Engineer: This site mixes exposed hydrophobic side chains with open backbone groups and charged arginines, so a binder has to cover greasy surface while satisfying its polar neighbours. The target is a dinitrogenase iron-molybdenum cofactor biosynthesis domain-containing protein from Planctomycetota, and the binder is a nanobody.

Target: MKVAISVWQNKISSVFDFADKLLLIDLENGIEKSRKEITLTEQSGPERAARLRRLGVHVLICGAISRALAEMLTSSGIQVLSFLAGSTEQILAAYKTGNLSLPQYALPNVWVGAPRGFRRRRARRGRRR

Starting design: QVQLVESGGGLVQAGGSLRLSCAASGATSKFYYDTWFRQAPGKEREFVAAVRRSDGSTTYLPSVKGRFTISRDNAKNTVYLQMSSLKPEDTAVYYCGGGEPFPGVISGFVIYWGQGTQVTVSS

Computed backbone of the complex, before any changes:
Amino acid sequence: MKVAISVWQNKISSVFDFADKLLLIDLENGIEKSRKEITLTEQSGPERAARLRRLGVHVLICGAISRALAEMLTSSGIQVLSFLAGSTEQILAAYKTGNLSLPQYALPNVWVGAPRGFRRRRARRGRRR
Amino acid sequence: QVQLVESGGGLVQAGGSLRLSCAASGATSKFYYDTWFRQAPGKEREFVAAVRRSDGSTTYLPSVKGRFTISRDNAKNTVYLQMSSLKPEDTAVYYCGGGEPFPGVISGFVIYWGQGTQVTVSS
Repeated sequence: MKVAISVWQNKISSVFDFADKLLLIDLENGIEKSRKEITLTEQSGPERAARLRRLGVHVLICGAISRALAEMLTSSGIQVLSFLAGSTEQILAAYKTGNLSLPQYALPNVWVGAPRGFRRRRARRGRRR
Repeated sequence: QVQLVESGGGLVQAGGSLRLSCAASGATSKFYYDTWFRQAPGKEREFVAAVRRSDGSTTYLPSVKGRFTISRDNAKNTVYLQMSSLKPEDTAVYYCGGGEPFPGVISGFVIYWGQGTQVTVSS
């Protein structure tokens, strides 16, 4: 499984639409097999979405993301975890342990009093038919 | 279609106050959050404040907490950012945004952006 993390100076980039860097991580059964940092030179949403498709990304972990870009990514089968903040390593560790829904990893505003949408890992799986 | 239009930016001296407005139109009833972000020259756009529509709870960037207040007027479909005790480091283009759930976004929301309004704080 290939996970892309939108990064800026060892932290999650605040807005994916304008991010310059991705950290690509190959995970196999929750174990990191490799990682590579790449530069996103693509400036438009369609070009960024196409780049992630060419890279074979399965999951994008990012900060804020526009509806238009998220729509292009999700229609391509890429899962998006958005509105996250924190150090890249803390976010990756939380992802591997299923704790990414904890309030400390959210942008401060979207998780204040936010109840179940981000804390329900089973709800994520339950969207399968 | 969603349209967000910011206003109220301008030049203000350090220590001063300014109120930004974000008038929303179109299908904005689906927003769960109203937000403000800002972008200074050469920096990333960064989160400033948000309000959750369901209960009015608010969250702020730590460096603006206690100085800025986000609020919403439901009748006018307008979001405000009251800024006080302004500092030169608050100089930026301020963008309002609306956050809504979206299929395939497993955690978090997607955001709609306004066009931005410039705030310049002179020392």

How do they meet?

Analyst: The structures and binding outcomes here are all predictions, with no experimental measurements behind them. Numbering runs sequentially along each chain, without an antibody scheme. The binder's CDR3 loop lies along target Gln79 to Phe83 and surrounds target Arg67, while its framework meets target Trp8, Ser13 to Val15 and Phe18.

Engineer: What does the first trial, P101H in CDR3, do?

Analyst: Computed binding stays level. The proline has no steady contact, and the histidine reaches target Pro115 without evident benefit. The start remains the working design.

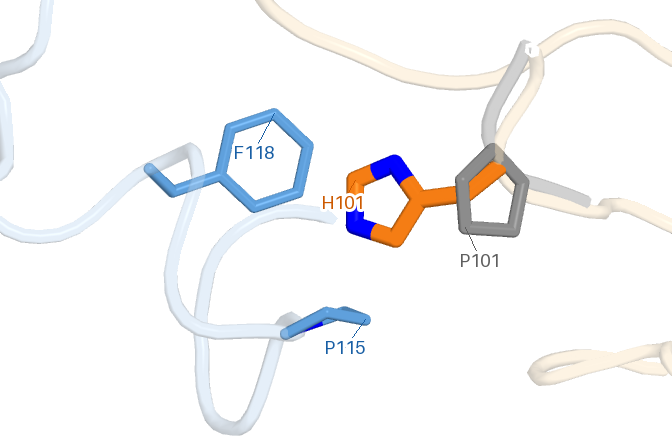
P101H near target Pro115 and Phe118, with the old side chain gray, the new one orange and target residues blue. The close-ups each come from a single predicted structure, whose polar contacts are dashed; the text goes by what most predictions agree on, which may be fewer bonds.

Engineer: And S107I, further along that loop?

Analyst: Predicted affinity rises, and the mutation is kept. Serine lies against target Leu81 and Phe118. Isoleucine touches target Leu81, Leu100 and Ser101, keeps the backbone hydrogen bond with Ser82 and adds another. A branched hydrocarbon probably suits this leucine-lined patch better than a small hydroxyl side chain.

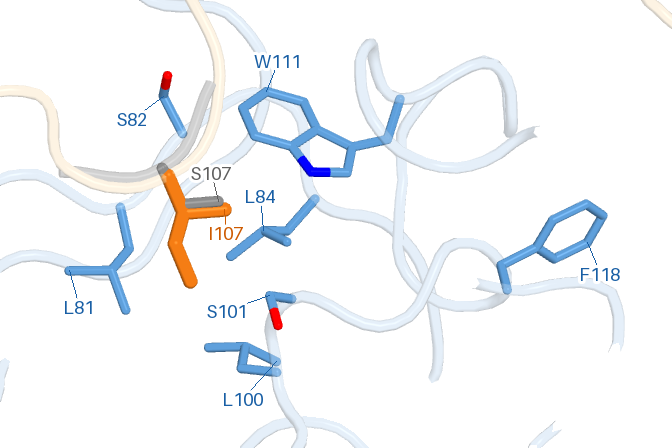
S107I among target Leu81, Ser82, Leu100, Ser101 and Phe118.

Engineer: What about I106P next door?

Analyst: It ranks better and joins the working design. Proline still rests on target Gln79 and Leu81, though the backbone bond to target Val80 disappears, as does binder Ile107's extra bond. The contacts don't explain the gain; the ring may hold the loop in a favourable shape.

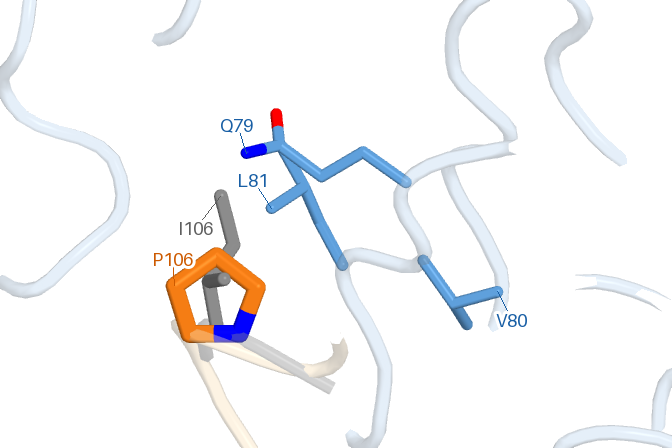
I106P beside target Gln79, Val80 and Leu81.

Engineer: How does P106T compare?

Analyst: It scores below the working design. Threonine hydrogen-bonds to target Gln79 and restores the Val80 backbone bond, but leaves Leu81, while binder Val110 loses target Ala70. The added polar bonds apparently cannot replace proline's packing and rigidity.

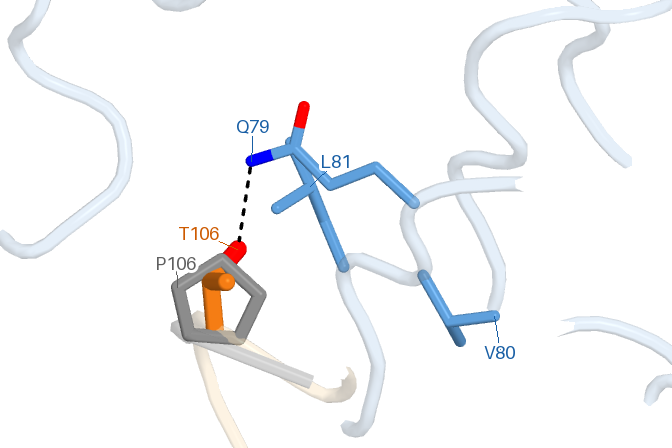
P106T with target Gln79, Val80 and Leu81.

Engineer: What happens with R52K, P101H and Y112F together?

Analyst: The predicted effect is negative. Binder positions 52, in CDR2, and 101 have no steady contact before or after. Phe112 still leans on target Arg67 but lacks the hydroxyl for tyrosine's hydrogen bond. That is a plausible cost, though this trial doesn't isolate it.

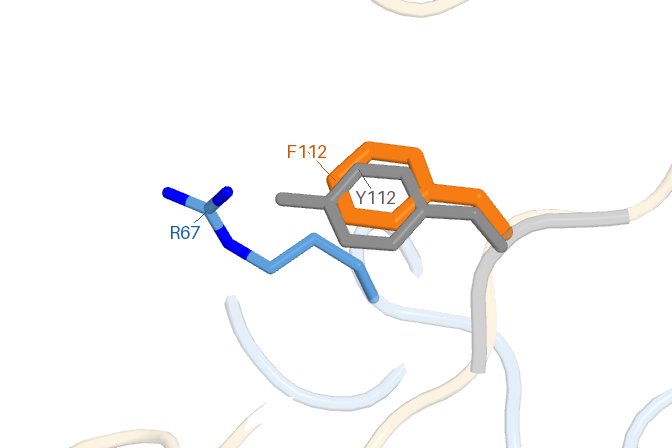
Y112F next to target Arg67.

Engineer: And P106S?

Analyst: Computed binding goes down, so proline stays. Like threonine, serine bonds to target Gln79 and the Val80 backbone while giving up Leu81. This again suggests that loop shape and packing matter more here than hydrogen bonds.

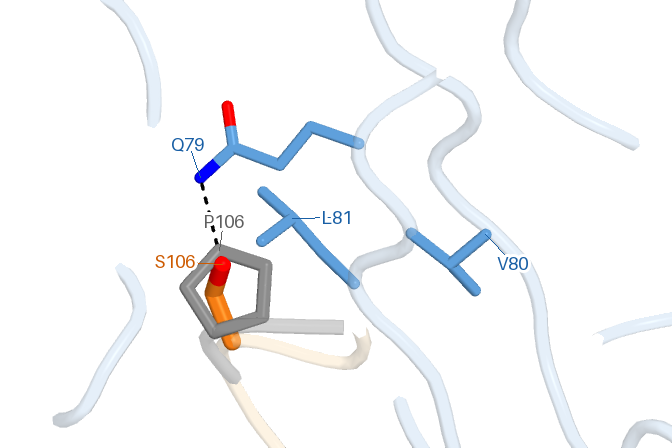
P106S alongside target Gln79, Val80 and Leu81.

Engineer: What does T59V do in CDR2?

Analyst: It ranks about the same and isn't kept. Threonine sits against target Pro108, which the similarly sized valine only grazes. Neither that contact nor the hydroxyl seems to contribute much.

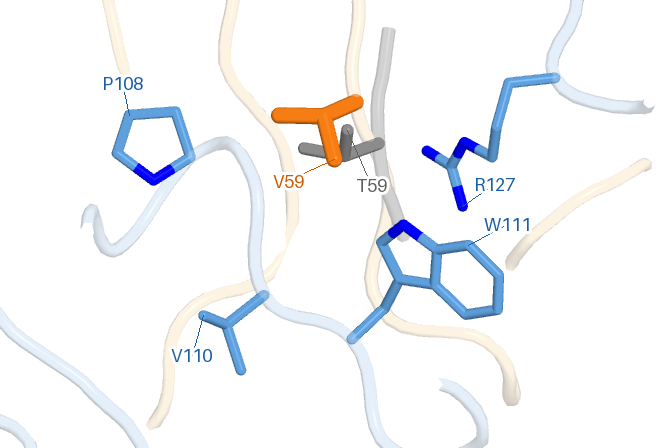
T59V near target Pro108, Val110 and Trp111.

Engineer: How about Y33W, R52K and G104V, one in each CDR?

Analyst: Predicted affinity falls sharply. Binder residue 33 moves from target Trp111 to Pro108, and Lys52 reaches target Val110. Val104 touches target Thr74, but glycine's backbone bond with target Val80 is gone, and binder Val110 leaves target Ala70. Valine may distort a turn that glycine allows, although any of the mutations could contribute.

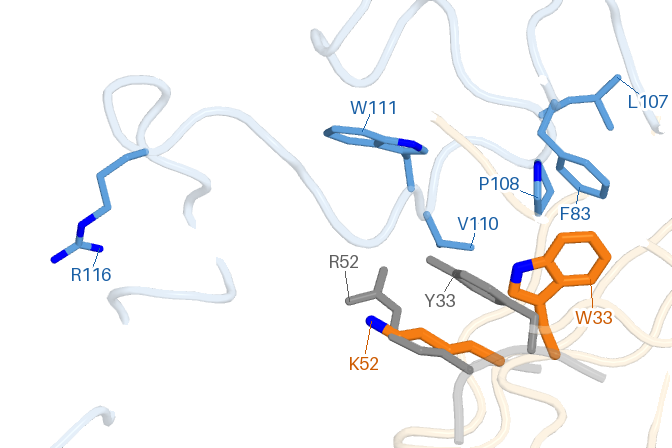
Y33W and R52K with target Pro108, Val110 and Trp111.

Engineer: And I111L in CDR3?

Analyst: The predicted effect is neutral, so isoleucine stays. Both isomers contact target Phe83 and form backbone bonds with target Ile65 and Arg67. The position of the branch appears unimportant.

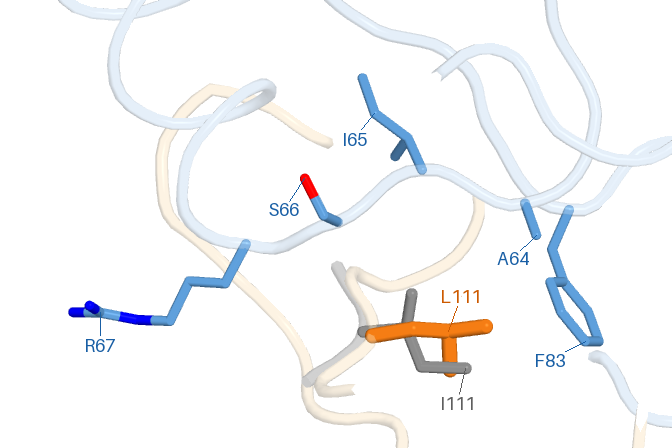
I111L among target Ile65, Arg67 and Phe83.

Engineer: What comes of T59I, F102W and G104P?

Analyst: That design scores far below the working design. Residue 59 stays on target Pro108, and Trp102 adds target Ala70 to Arg67 and Glu71. However, Pro104 trades the backbone bond with target Val80 for contact with Gln79, the pose shifts, and binder Val105 and Pro106 come off that strand. Losing glycine is again a suspect, without being isolated.

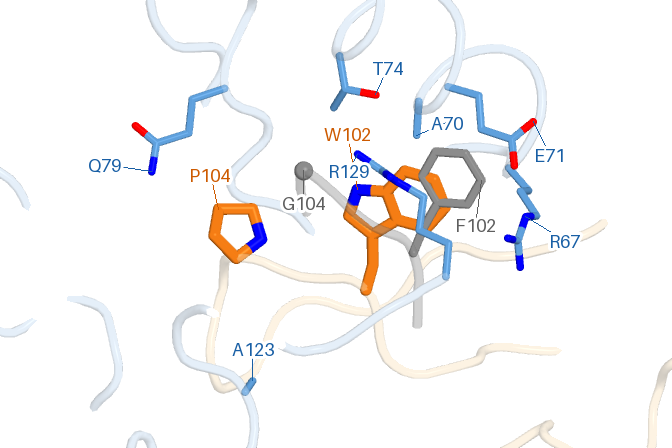
F102W and G104P near target Arg67, Ala70, Glu71 and Gln79.

Engineer: What about F102Y alone?

Analyst: Predicted affinity is essentially unchanged, and the mutation is dropped. Either ring lies on Arg67 and Glu71 of the target helix. Binder Glu100 loses its salt bridge with Arg67, so that pairing may not be decisive.

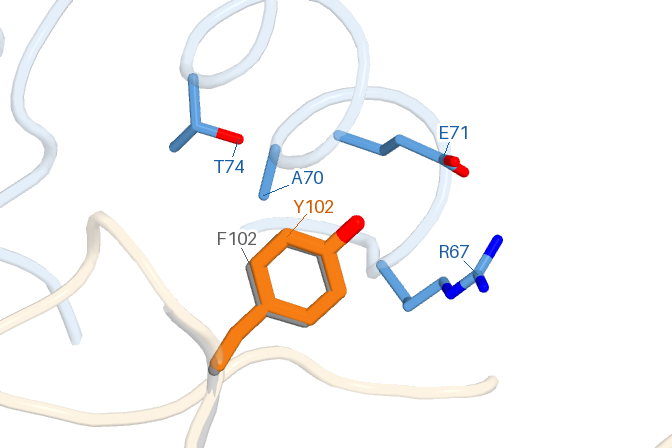
F102Y beside target Arg67, Ala70, Glu71 and Thr74.

Engineer: And Y33M in CDR1?

Analyst: It ranks level, and tyrosine remains. The flexible methionine exchanges target Trp111 for target Phe83 and Val110, while binder Glu44 loses its packing against target Ser13. One hydrophobic contact seems to substitute for another.

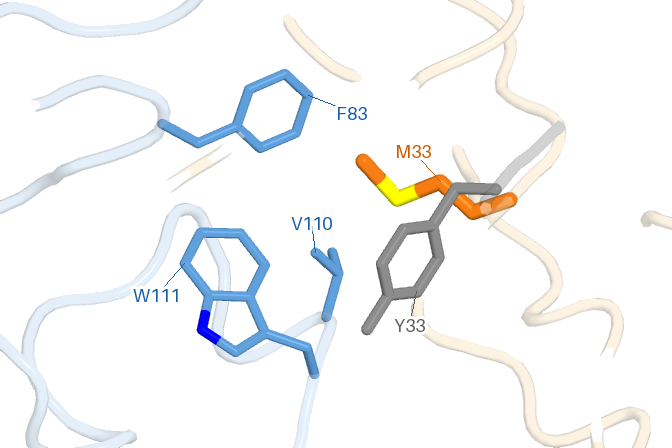
Y33M with target Phe83, Val110 and Trp111.

Engineer: How does I107Y fare?

Analyst: Computed binding goes down steeply. Tyrosine retains target Ser101 but loses Leu81, Leu100 and the Ser82 backbone bond. Binder Phe102 gains target Thr74, which doesn't compensate. The ring is probably too bulky to sit where isoleucine does.

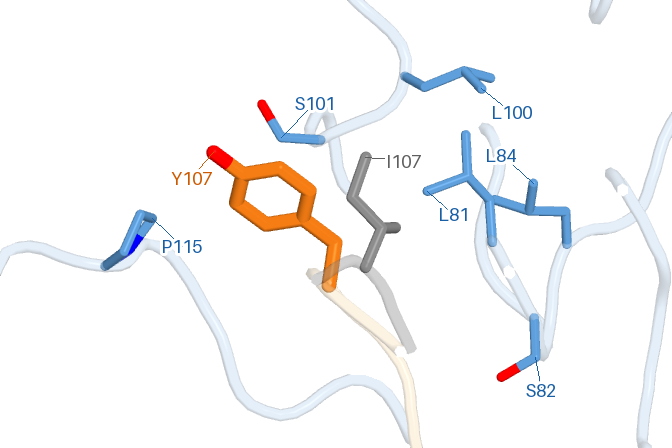
I107Y among target Leu81, Ser82, Leu100 and Ser101.

Engineer: And I107S, restoring the starting residue?

Analyst: It ranks far worse. Serine only brushes target Leu81 and Ser82, without isoleucine's packing or backbone bond. Binder Tyr33 gains target Phe83, but binder Gly104, Pro106 and Val110 lose their respective links to target Val80, Gln79 and Ala70. Ile107 seems to anchor the surrounding loop.

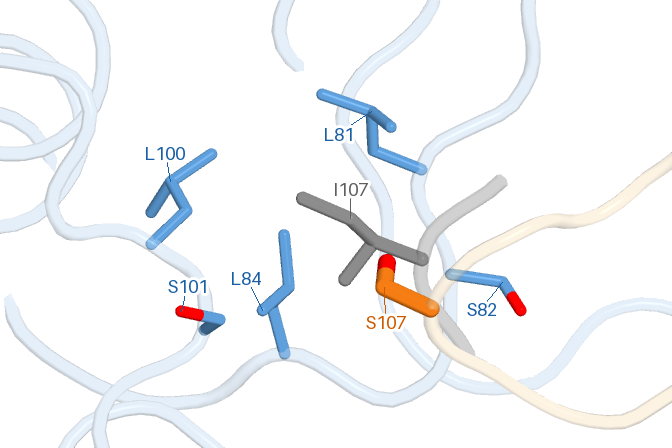
I107S near target Leu81, Ser82, Leu100 and Ser101.

Engineer: What do T59I, G108K and I111M do together?

Analyst: The predicted effect is strongly negative. Residue 59 moves from target Pro108 to target Asn109 and Val110. Lys108 presses on target Ser82 to Leu84, a stretch glycine hardly meets, and Met111 adds target Ala64 to isoleucine's contacts. Meanwhile, binder Phe37, Gly104 and Pro106 lose target Ala64, Val80 and Gln79, respectively. Lysine may crowd the loop, but its share can't be separated.

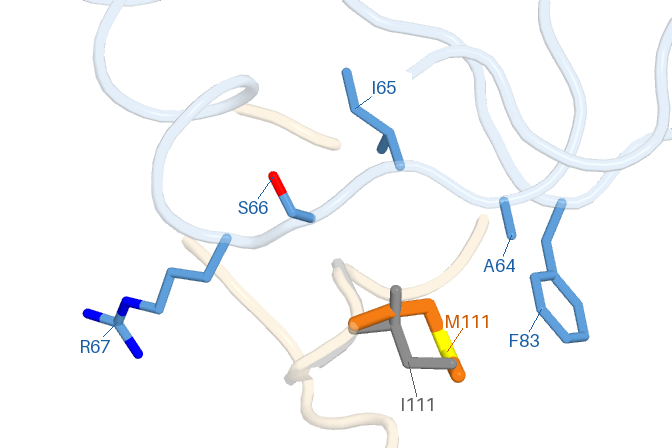
I111M with target Ala64, Ile65, Arg67 and Phe83.

Engineer: How about G99L, P101H and F102L, all in CDR3?

Analyst: Computed binding goes up, and all three enter the working design. From positions that had no steady contact, Leu99 reaches target Phe83, and His101 both rests on and hydrogen-bonds to target Arg116. Leu102 adds target Ala70 to Arg67 and Glu71. Elsewhere, binder Arg52 bonds to the backbone of target Val112, and binder Phe37 leaves target Val15. P101H alone is neutral in the starting design, so it may depend on its neighbours, and no single mutation can take the credit.

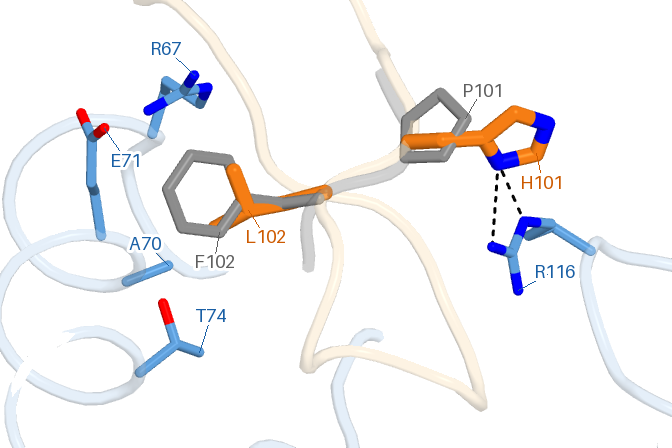
F102L and P101H beside target Arg67, Ala70, Glu71 and Arg116.

Engineer: What follows from H101Q, P106I and I107S?

Analyst: Predicted affinity falls. Gln101 loses target Arg116. Ile106 gains a backbone bond with target Val80 but leaves Leu81, and binder Gly104 loses its own Val80 bond. Ser107 keeps the bond to target Ser82 with none of isoleucine's packing. The result agrees with the single mutations at 106 and 107, leaving glutamine's part uncertain.

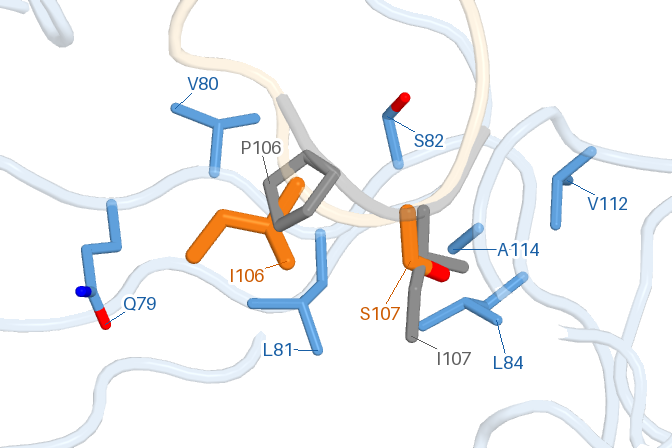
I107S and P106I along target Gln79, Val80, Leu81 and Ser82.

Engineer: And V110E in the binder's CDR3?

Analyst: It scores far below the working design. Valine nestles against target Arg67 and Ala70. Glutamate might seem a natural partner for arginine, but this complex can't be modelled reliably, so its contacts are unknown. The cost of burying a charge is one possible reason.

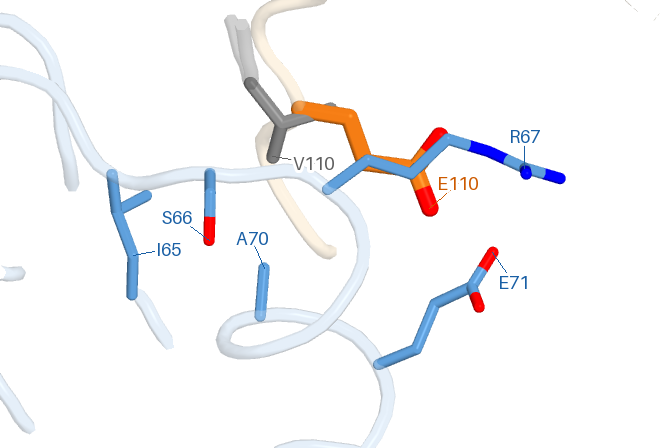
V110E with target Ser66, Arg67, Ala70 and Glu71.

Engineer: Which design is best overall?

Analyst: The one carrying G99L, P101H, F102L, I106P and S107I. It ranks far better than the start, and its interface is predicted with confidence.

Final design: QVQLVESGGGLVQAGGSLRLSCAASGATSKFYYDTWFRQAPGKEREFVAAVRRSDGSTTYLPSVKGRFTISRDNAKNTVYLQMSSLKPEDTAVYYCGGLEHLPGVPIGFVIYWGQGTQVTVSS

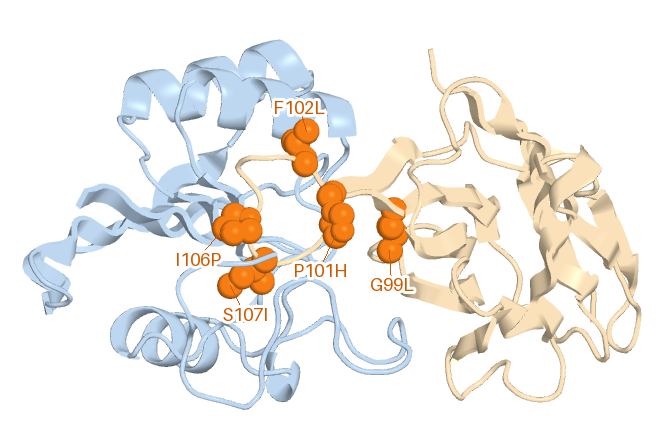
The whole final complex, with the target pale blue, the binder pale orange and side chains that differ from the start as orange spheres.

Engineer: So what does this target want from a binder?

Analyst: The predictions favor a CDR3 that pairs with the target's backbone and covers nearby surface with medium-sized hydrophobic side chains. The clearest preferences are binder Ile107 against target Leu81 and Leu100, and a rigid Pro106 beside it. Binder Val110 suits target Arg67 and Ala70, and either isoleucine or leucine at 111 covers target Phe83 while bonding through its backbone. Binder Leu99, His101 and Leu102 are favored as a set, supplying aliphatic packing and a polar partner for target Arg116. Framework Glu44, Arg45 and Trp113 hold the patch around target Ser14 and Val15, though no trial varies them.

There is some latitude in the binder for methionine at 33, valine at 59 and tyrosine at 102. The predictions disfavor serine or tyrosine at 107, small hydroxyl side chains at 106 and glutamate at 110. More tentatively, since the evidence comes from combined mutations, they favor keeping binder Gly104, Gly108 and Tyr112.